# Nanobody design against CutA

The target was the divalent cation tolerance protein CutA from Moorena.

Target sequence: MKLYYVTLNTTEEASKISKELLEQKLAVCTNWFPITCAYSWEGKIVEEPETVLIIKTQSGYREEIEQVISKYITYTNFIAELSPESVNSGFREWLNKEVYLKG

Starting nanobody, numbered sequentially along the chain: QVQLVESGGGLVQAGGSLRLSCAASGFTVRNTYARWYRQAPGKEREWVAAILPYTGKTYYADSVKGRFTISRDNAKNTVYLQMNSLKPEDTAVYYCNVAKELRPGVVEEYWGQGTQVTVSA

Here is the predicted structure of the unmutated complex.
Amino acid sequence: MKLYYVTLNTTEEASKISKELLEQKLAVCTNWFPITCAYSWEGKIVEEPETVLIIKTQSGYREEIEQVISKYITYTNFIAELSPESVNSGFREWLNKEVYLKG
Amino acid sequence: QVQLVESGGGLVQAGGSLRLSCAASGFTVRNTYARWYRQAPGKEREWVAAILPYTGKTYYADSVKGRFTISRDNAKNTVYLQMNSLKPEDTAVYYCNVAKELRPGVVEEYWGQGTQVTVSA
């Protein structure tokens, strides 16, 4: 399985993206939570509210997931694909029911 | 003054092709997030295609995948939508949208006026 760590500007964006991912069977479940983002801009540290969206899915769906995200946001964000070393079997069974394993 | 102007729409027979242009003035399309939308009479505006900044990676709605191609020409400051194998259901007003990123996560979006595409059976 794969996890996607995705930064967004708002929880509304996370909710819309999550709904479409679930409707298209591109994820078994998602989580999101507000964060504070800090970065350097023009010589100063800027702090801004953001939202992290966690997407739980199978391998090989990066293209489809990025396509869905691209419908809802128009700014540069962070989309990281993560491979968990292991996942409990009950969750893997649920994932396999909802999202096809790609070949 | 910032402006997007769509052109290239018109009447075409089913199976035909059209190329839409979205010419920008007052800003550069280089490294922008560009998208095409369409709106048929009595329907909500729907997303059609996107081209991402920097990488130039492209995405398409399922209804147009394999038939339409979005591209960006930085030298002409123009975004294109090549539409092949047109169907009557592609009949709509097509809108160009370009997002100019001012800083990380902060964008200004611009819309064109739209160009009509009509596909006869």

All structures and binding effects here were computed rather than measured, and may be mistaken.

## Trial 1: Y33R

In the binder's CDR1, Tyr33 lay against target Ser70 and Thr74 and hydrogen-bonded to the Ser70 backbone. Predicted engagement by the Y33R variant was essentially unchanged, so the starting design remained the template. Arginine bonded instead to the backbone of target Thr74 and Tyr75, while binder Glu101 lost some contact with target Thr76, perhaps an even trade.

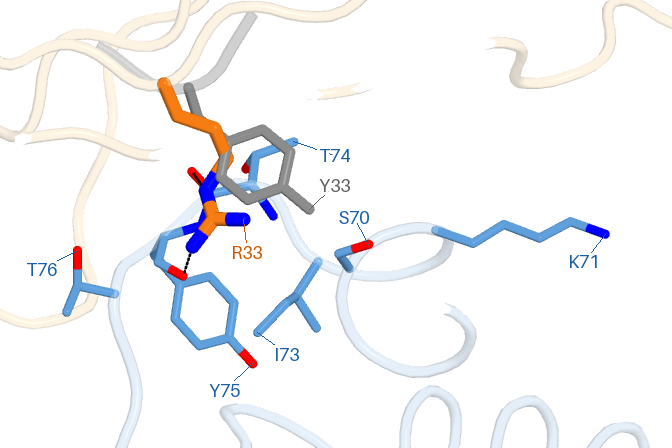
Y33R near target Ser70, Thr74 and Tyr75, with the old side chain gray, the new one orange and target residues blue. In every panel, a dashed line is a polar contact in that particular model; the text counts only contacts that most of the models share.

## Trial 2: Y59K

Binder Tyr59, in CDR2, rested on target helix residues Glu66, Gln67 and Ser70, hydrogen-bonding to Glu66. In simulations, Y59K was predicted to bind far less favorably than the template. No reliable pose emerged. A positive charge near Glu66 apparently could not replace the ring's flat packing surface.

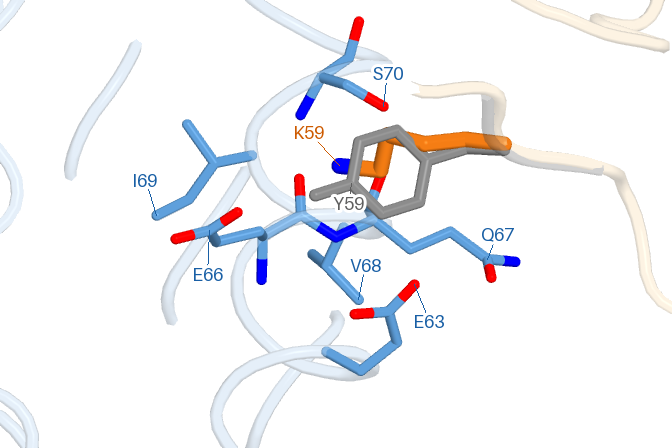
Y59K laid onto the template's pose, near target Glu66, Gln67 and Ser70.

## Trial 3: L52H and Y59K

Binder Leu52, in CDR2, only grazed target Ser70, while Tyr59 leaned on the helix. With both mutations, predicted association was strongly disfavored relative to the template. The complex could not be modelled reliably, and Y59K alone had been enough to cause that.

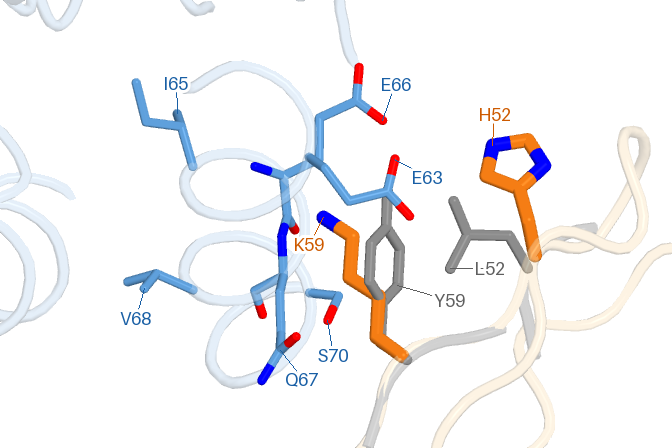
L52H and Y59K laid onto the template's pose, near target Glu66, Gln67 and Ser70.

## Trial 4: A50L and R103H

Binder Ala50, in CDR2, had no lasting target contact. Arg103, in CDR3, hydrogen-bonded to target Tyr39, lay against Trp41 and formed a salt bridge with Glu48. Predicted engagement by the double mutant fell sharply, leaving no dependable pose. Histidine may have lacked arginine's reach and charge, or leucine may have crowded its neighbors.

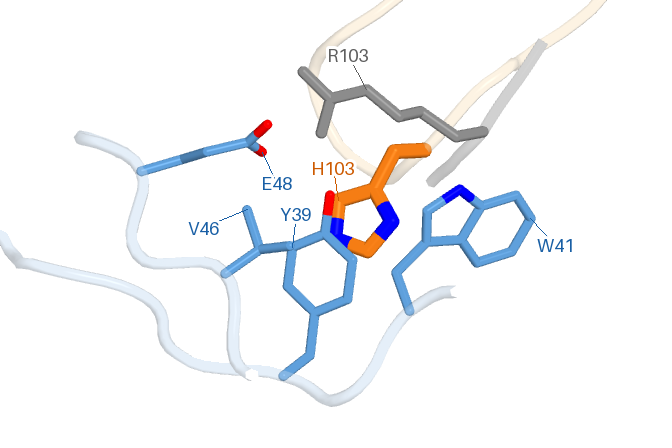
R103H laid onto the template's pose, near target Tyr39, Trp41 and Glu48.

## Trial 5: Y33H and L102I

Binder Tyr33 contacted target Ser70 and Thr74, and Leu102, in CDR3, brushed target Trp41. In simulations, this variant was predicted to bind more favorably, and it became the template. His33 kept the packing but lost the backbone hydrogen bond, Ile102 stayed marginal, and binder Glu109 lost its bond to target Thr74. These contacts did not explain the gain.

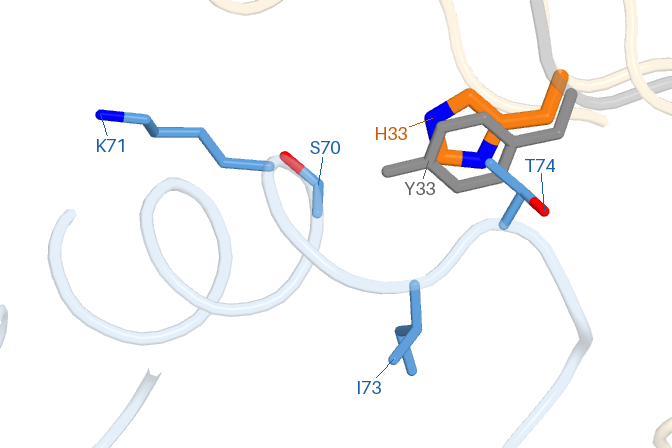
Y33H near target Ser70 and Thr74.

## Trial 6: G105K and E109Q

In the binder's CDR3, Gly105 hydrogen-bonded through its backbone to target Asn9, and Glu109 now only skimmed target Thr74. With both mutations, predicted association was on par with the template, which was retained. Lys105 kept the backbone bond, packed against target Tyr39 and Glu50, and formed salt bridges with Glu48 and Glu50. Gln109 remained peripheral. Binder Glu101 lost its packing on target Tyr75 and Thr76, possibly offsetting the gains.

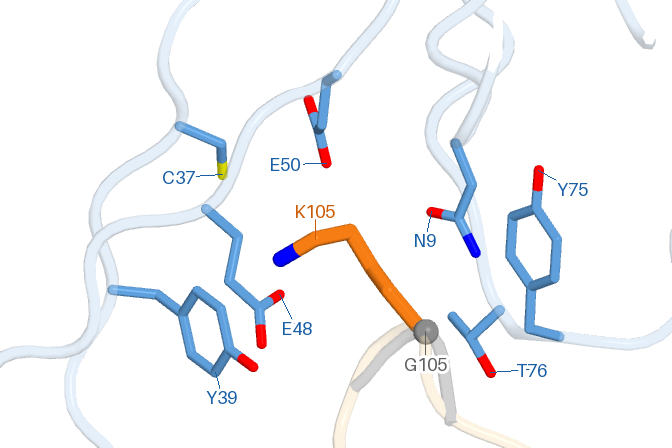
G105K near target Asn9, Tyr39, Glu48 and Glu50.

## Trial 7: R35H and G105R

Binder Arg35, in CDR1, lightly touched target Ser70, Lys71 and Thr74, and Gly105 offered only its backbone bond to target Asn9. Predicted engagement intensified, and this variant became the template.

Arg105 formed salt bridges with target Glu48 and Glu50, added hydrogen bonds to Asn9 and the Pro49 backbone, and packed against Glu50 and Tyr75. His35 made little contact, but binder His33 gained contacts with target Tyr75 and Thr76 as Glu101 lost packing there. Arginine's branched, charged tip plausibly suited this acidic patch, although removing a positive charge near target Lys71 may also have helped.

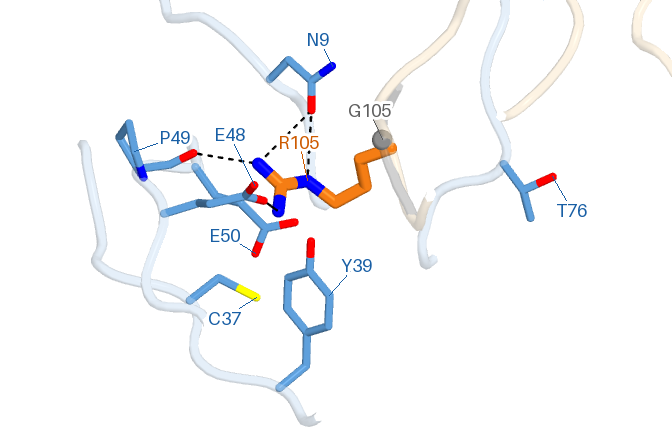
G105R near target Asn9, Glu48, Pro49 and Glu50.

## Trial 8: Y59H

Binder Tyr59 still covered target Glu66, Gln67 and Ser70. The modelled binding of Y59H was about as favorable as the template's, and tyrosine was kept. Histidine preserved the packing but lost the hydrogen bond to Glu66, which gained a salt bridge with binder Lys57. This suggested that the ring mattered more than the hydroxyl.

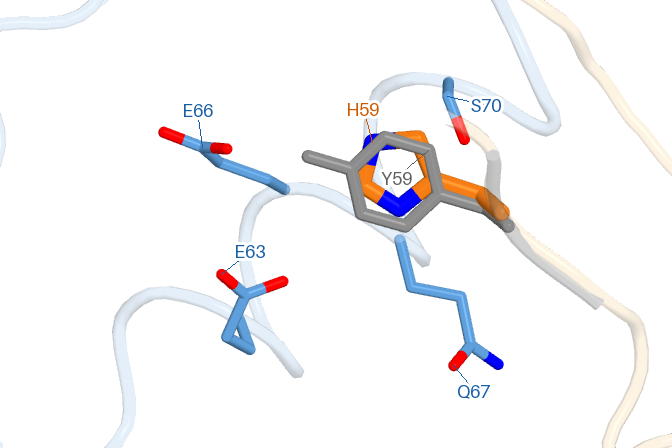
Y59H near target Glu66, Gln67 and Ser70.

## Trial 9: Y59R and A99V

Binder Tyr59 sat on the target helix, and Ala99, in CDR3, against target Thr74. For the binder carrying both mutations, predicted association was heavily disfavored, with no trustworthy pose. Losing the ring was a likely cause, though the bulkier valine may also have fitted poorly.

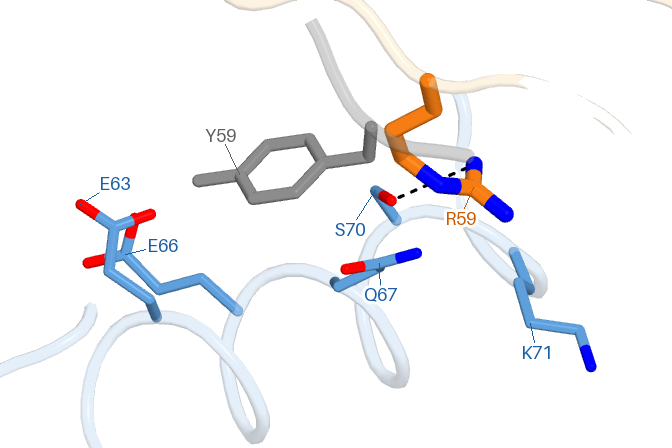
Y59R laid onto the template's pose, near target Glu66, Gln67 and Ser70.

## Trial 10: P53F and R103T

Binder Pro53, in CDR2, grazed target Thr76, while Arg103 contacted target Tyr39, Trp41 and Glu48. Predicted engagement waned relative to the template. Phe53 found no stable contact. Thr103 still bonded to Tyr39 and packed against both aromatic residues, but the Glu48 salt bridge disappeared. Binder His33 and Lys65 also lost hydrogen bonds, to target Thr76 and Gln67 respectively. These losses probably outweighed the new contacts along CDR1.

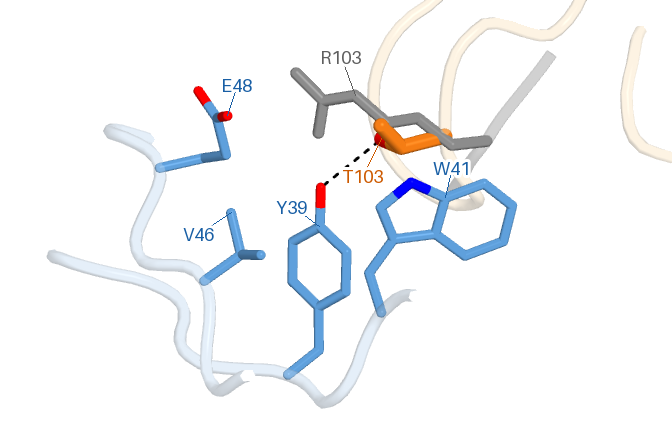
R103T near target Tyr39, Trp41 and Glu48.

## Trial 11: H33W and R105H

Binder His33 touched target Thr74 and Tyr75 and hydrogen-bonded to Thr76, while Arg105 paired with target Glu48 and Glu50. In simulations, the double mutant was predicted to bind far less favorably than the template. Trp33 spread over target Ser70, Ile73, Thr74 and Tyr75, exchanging the Thr76 bonds for one to the Ile73 backbone. His105 made hydrogen bonds to both glutamates but no salt bridges. The lost charge was a plausible cause, though tryptophan's bulk could not be excluded.

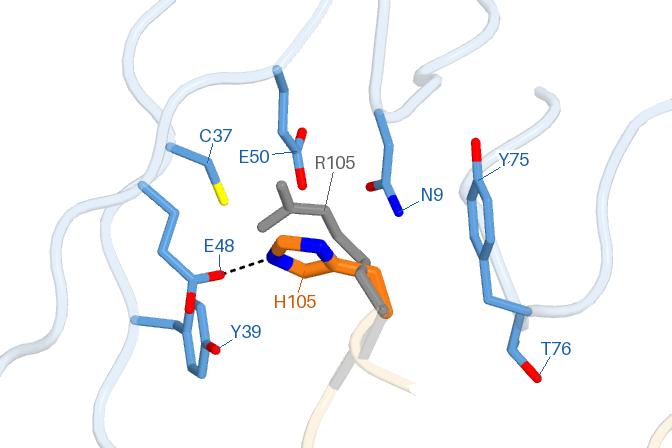
R105H near target Asn9, Glu48, Glu50 and Tyr75.

## Trial 12: Y59L and E101Q

Binder Tyr59 lay along the target helix, whereas Glu101, in CDR3, now scarcely reached target Thr76. With these mutations, predicted association was far less favorable, and no credible pose was found. Given Glu101's minor role, the likelier cause was that branched leucine could not stand in for a flat ring.

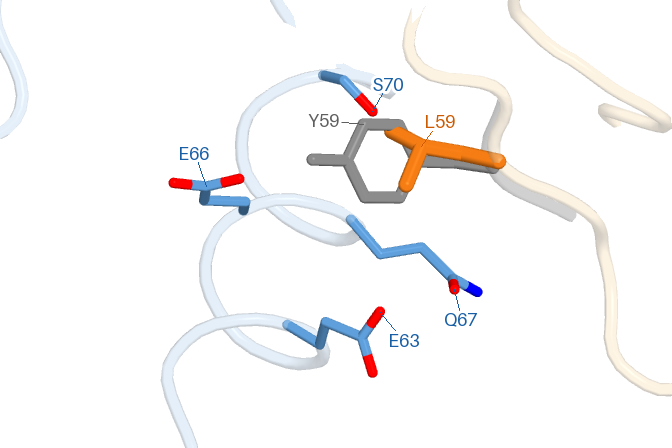
Y59L laid onto the template's pose, near target Glu66, Gln67 and Ser70.

## Trial 13: E101I and R103S

Binder Glu101 was at the edge of target Thr76, and Arg103 spanned target Tyr39, Trp41 and Glu48. Predicted engagement dropped steeply, and the pose became uncertain. Small, neutral serine probably gave up both packing and the salt bridge, though isoleucine's effect was not separated.

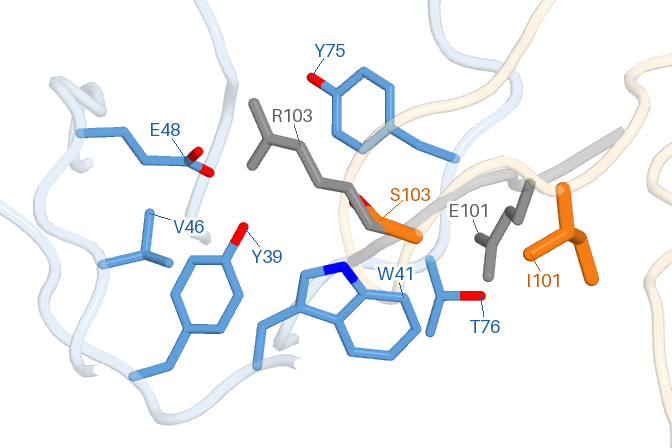
E101I and R103S laid onto the template's pose, near target Tyr39, Trp41, Glu48 and Thr76.

## Trial 14: R103Y and P104S

Binder Arg103 and its neighbor Pro104 both contacted target Tyr39 and Trp41, with the arginine also reaching Glu48. The modelled binding of this variant was much less favorable, and it had no convincing pose. Tyrosine could not form the salt bridge, and serine may have loosened the loop while removing proline's nonpolar surface.

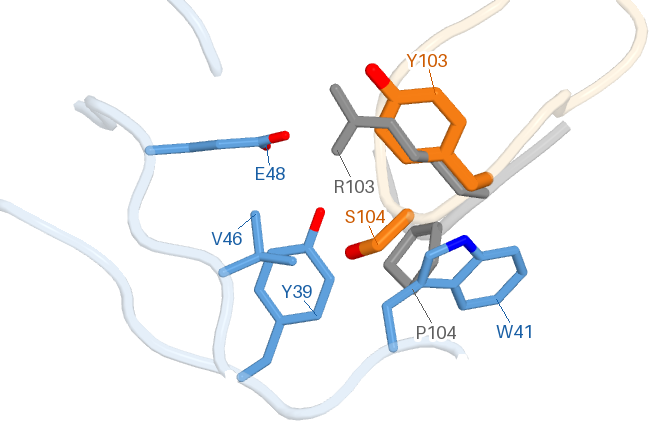
R103Y and P104S laid onto the template's pose, near target Tyr39, Trp41 and Glu48.

## Trial 15: Y59M and R105W

Binder Tyr59 hydrogen-bonded to target Glu66, and Arg105 linked target Asn9, Glu48 and Glu50. For the binder carrying both mutations, predicted association was strongly disfavored, with no reliable pose. Losing either the ring on the helix or the charge at the acidic patch could have been responsible.

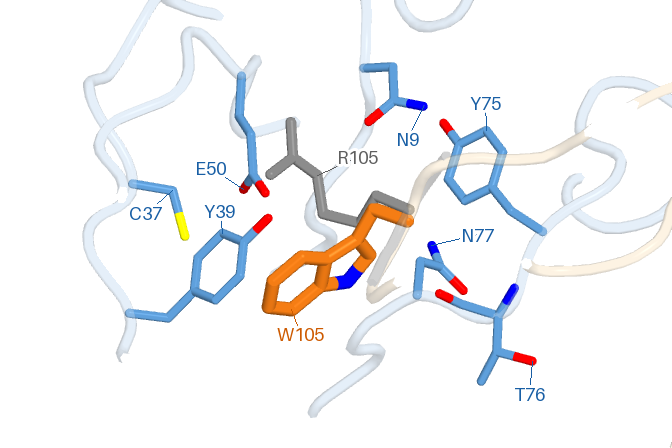
R105W laid onto the template's pose, near target Asn9, Glu50 and Tyr75.

## Trial 16: H33Y

H33Y restored the original residue where binder His33 had contacted target Thr74, Tyr75 and Thr76. Predicted engagement intensified, and the variant became the template. Tyr33 gave up the Thr76 hydrogen bonds but packed against target Ser70, Ile73, Thr74 and Tyr75. Binder His35 gained contact with target Lys71 and a bond to the Ile73 backbone. Tyrosine may have fitted better once His35 had replaced the long arginine nearby.

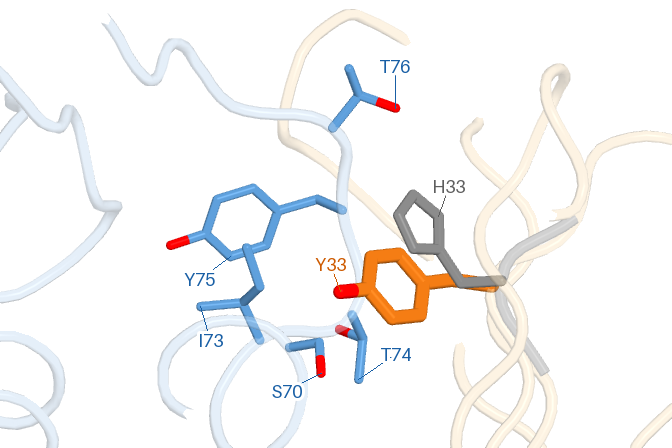
H33Y near target Ser70, Ile73, Thr74 and Tyr75.

## Final design

The best design came from trial 16 and carried R35H, L102I and G105R. Its predicted binding was far better than that of the starting nanobody, with moderate confidence in the modelled interface.

Final sequence: QVQLVESGGGLVQAGGSLRLSCAASGFTVRNTYAHWYRQAPGKEREWVAAILPYTGKTYYADSVKGRFTISRDNAKNTVYLQMNSLKPEDTAVYYCNVAKEIRPRVVEEYWGQGTQVTVSA

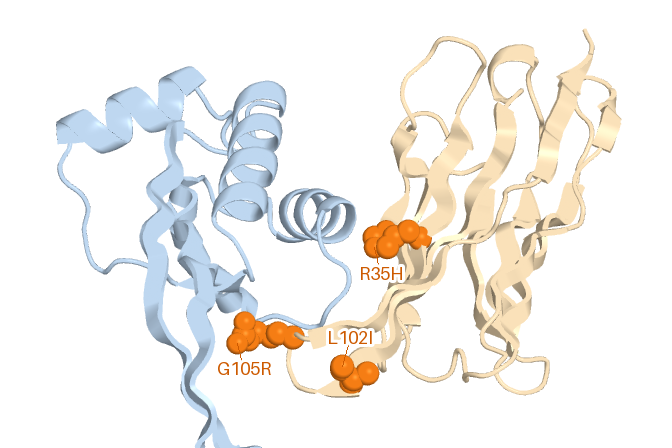
The final complex, with the target pale blue, the binder pale orange and the side chains that differ from the start as orange spheres.

## What the predictions favor

On the target's strands, the predictions favored long, positive side chains in CDR3: binder Arg103 reaching target Tyr39, Trp41 and Glu48, and Arg105 reaching Asn9, Glu48 and Glu50. Binder Pro104 supplied packing between them. Every variant that replaced either arginine was predicted to bind worse, though each carried a second mutation.

On the helix, they favored an aromatic ring at binder position 59, either tyrosine or histidine, over target Glu66, Gln67 and Ser70. Along target Ser70 to Tyr75, they favored binder Tyr33 together with His35.

The main things to avoid were non-aromatic residues at binder position 59, even positive ones, and loss of charge at 103 or 105. Extra contacts alone did not ensure better predicted binding.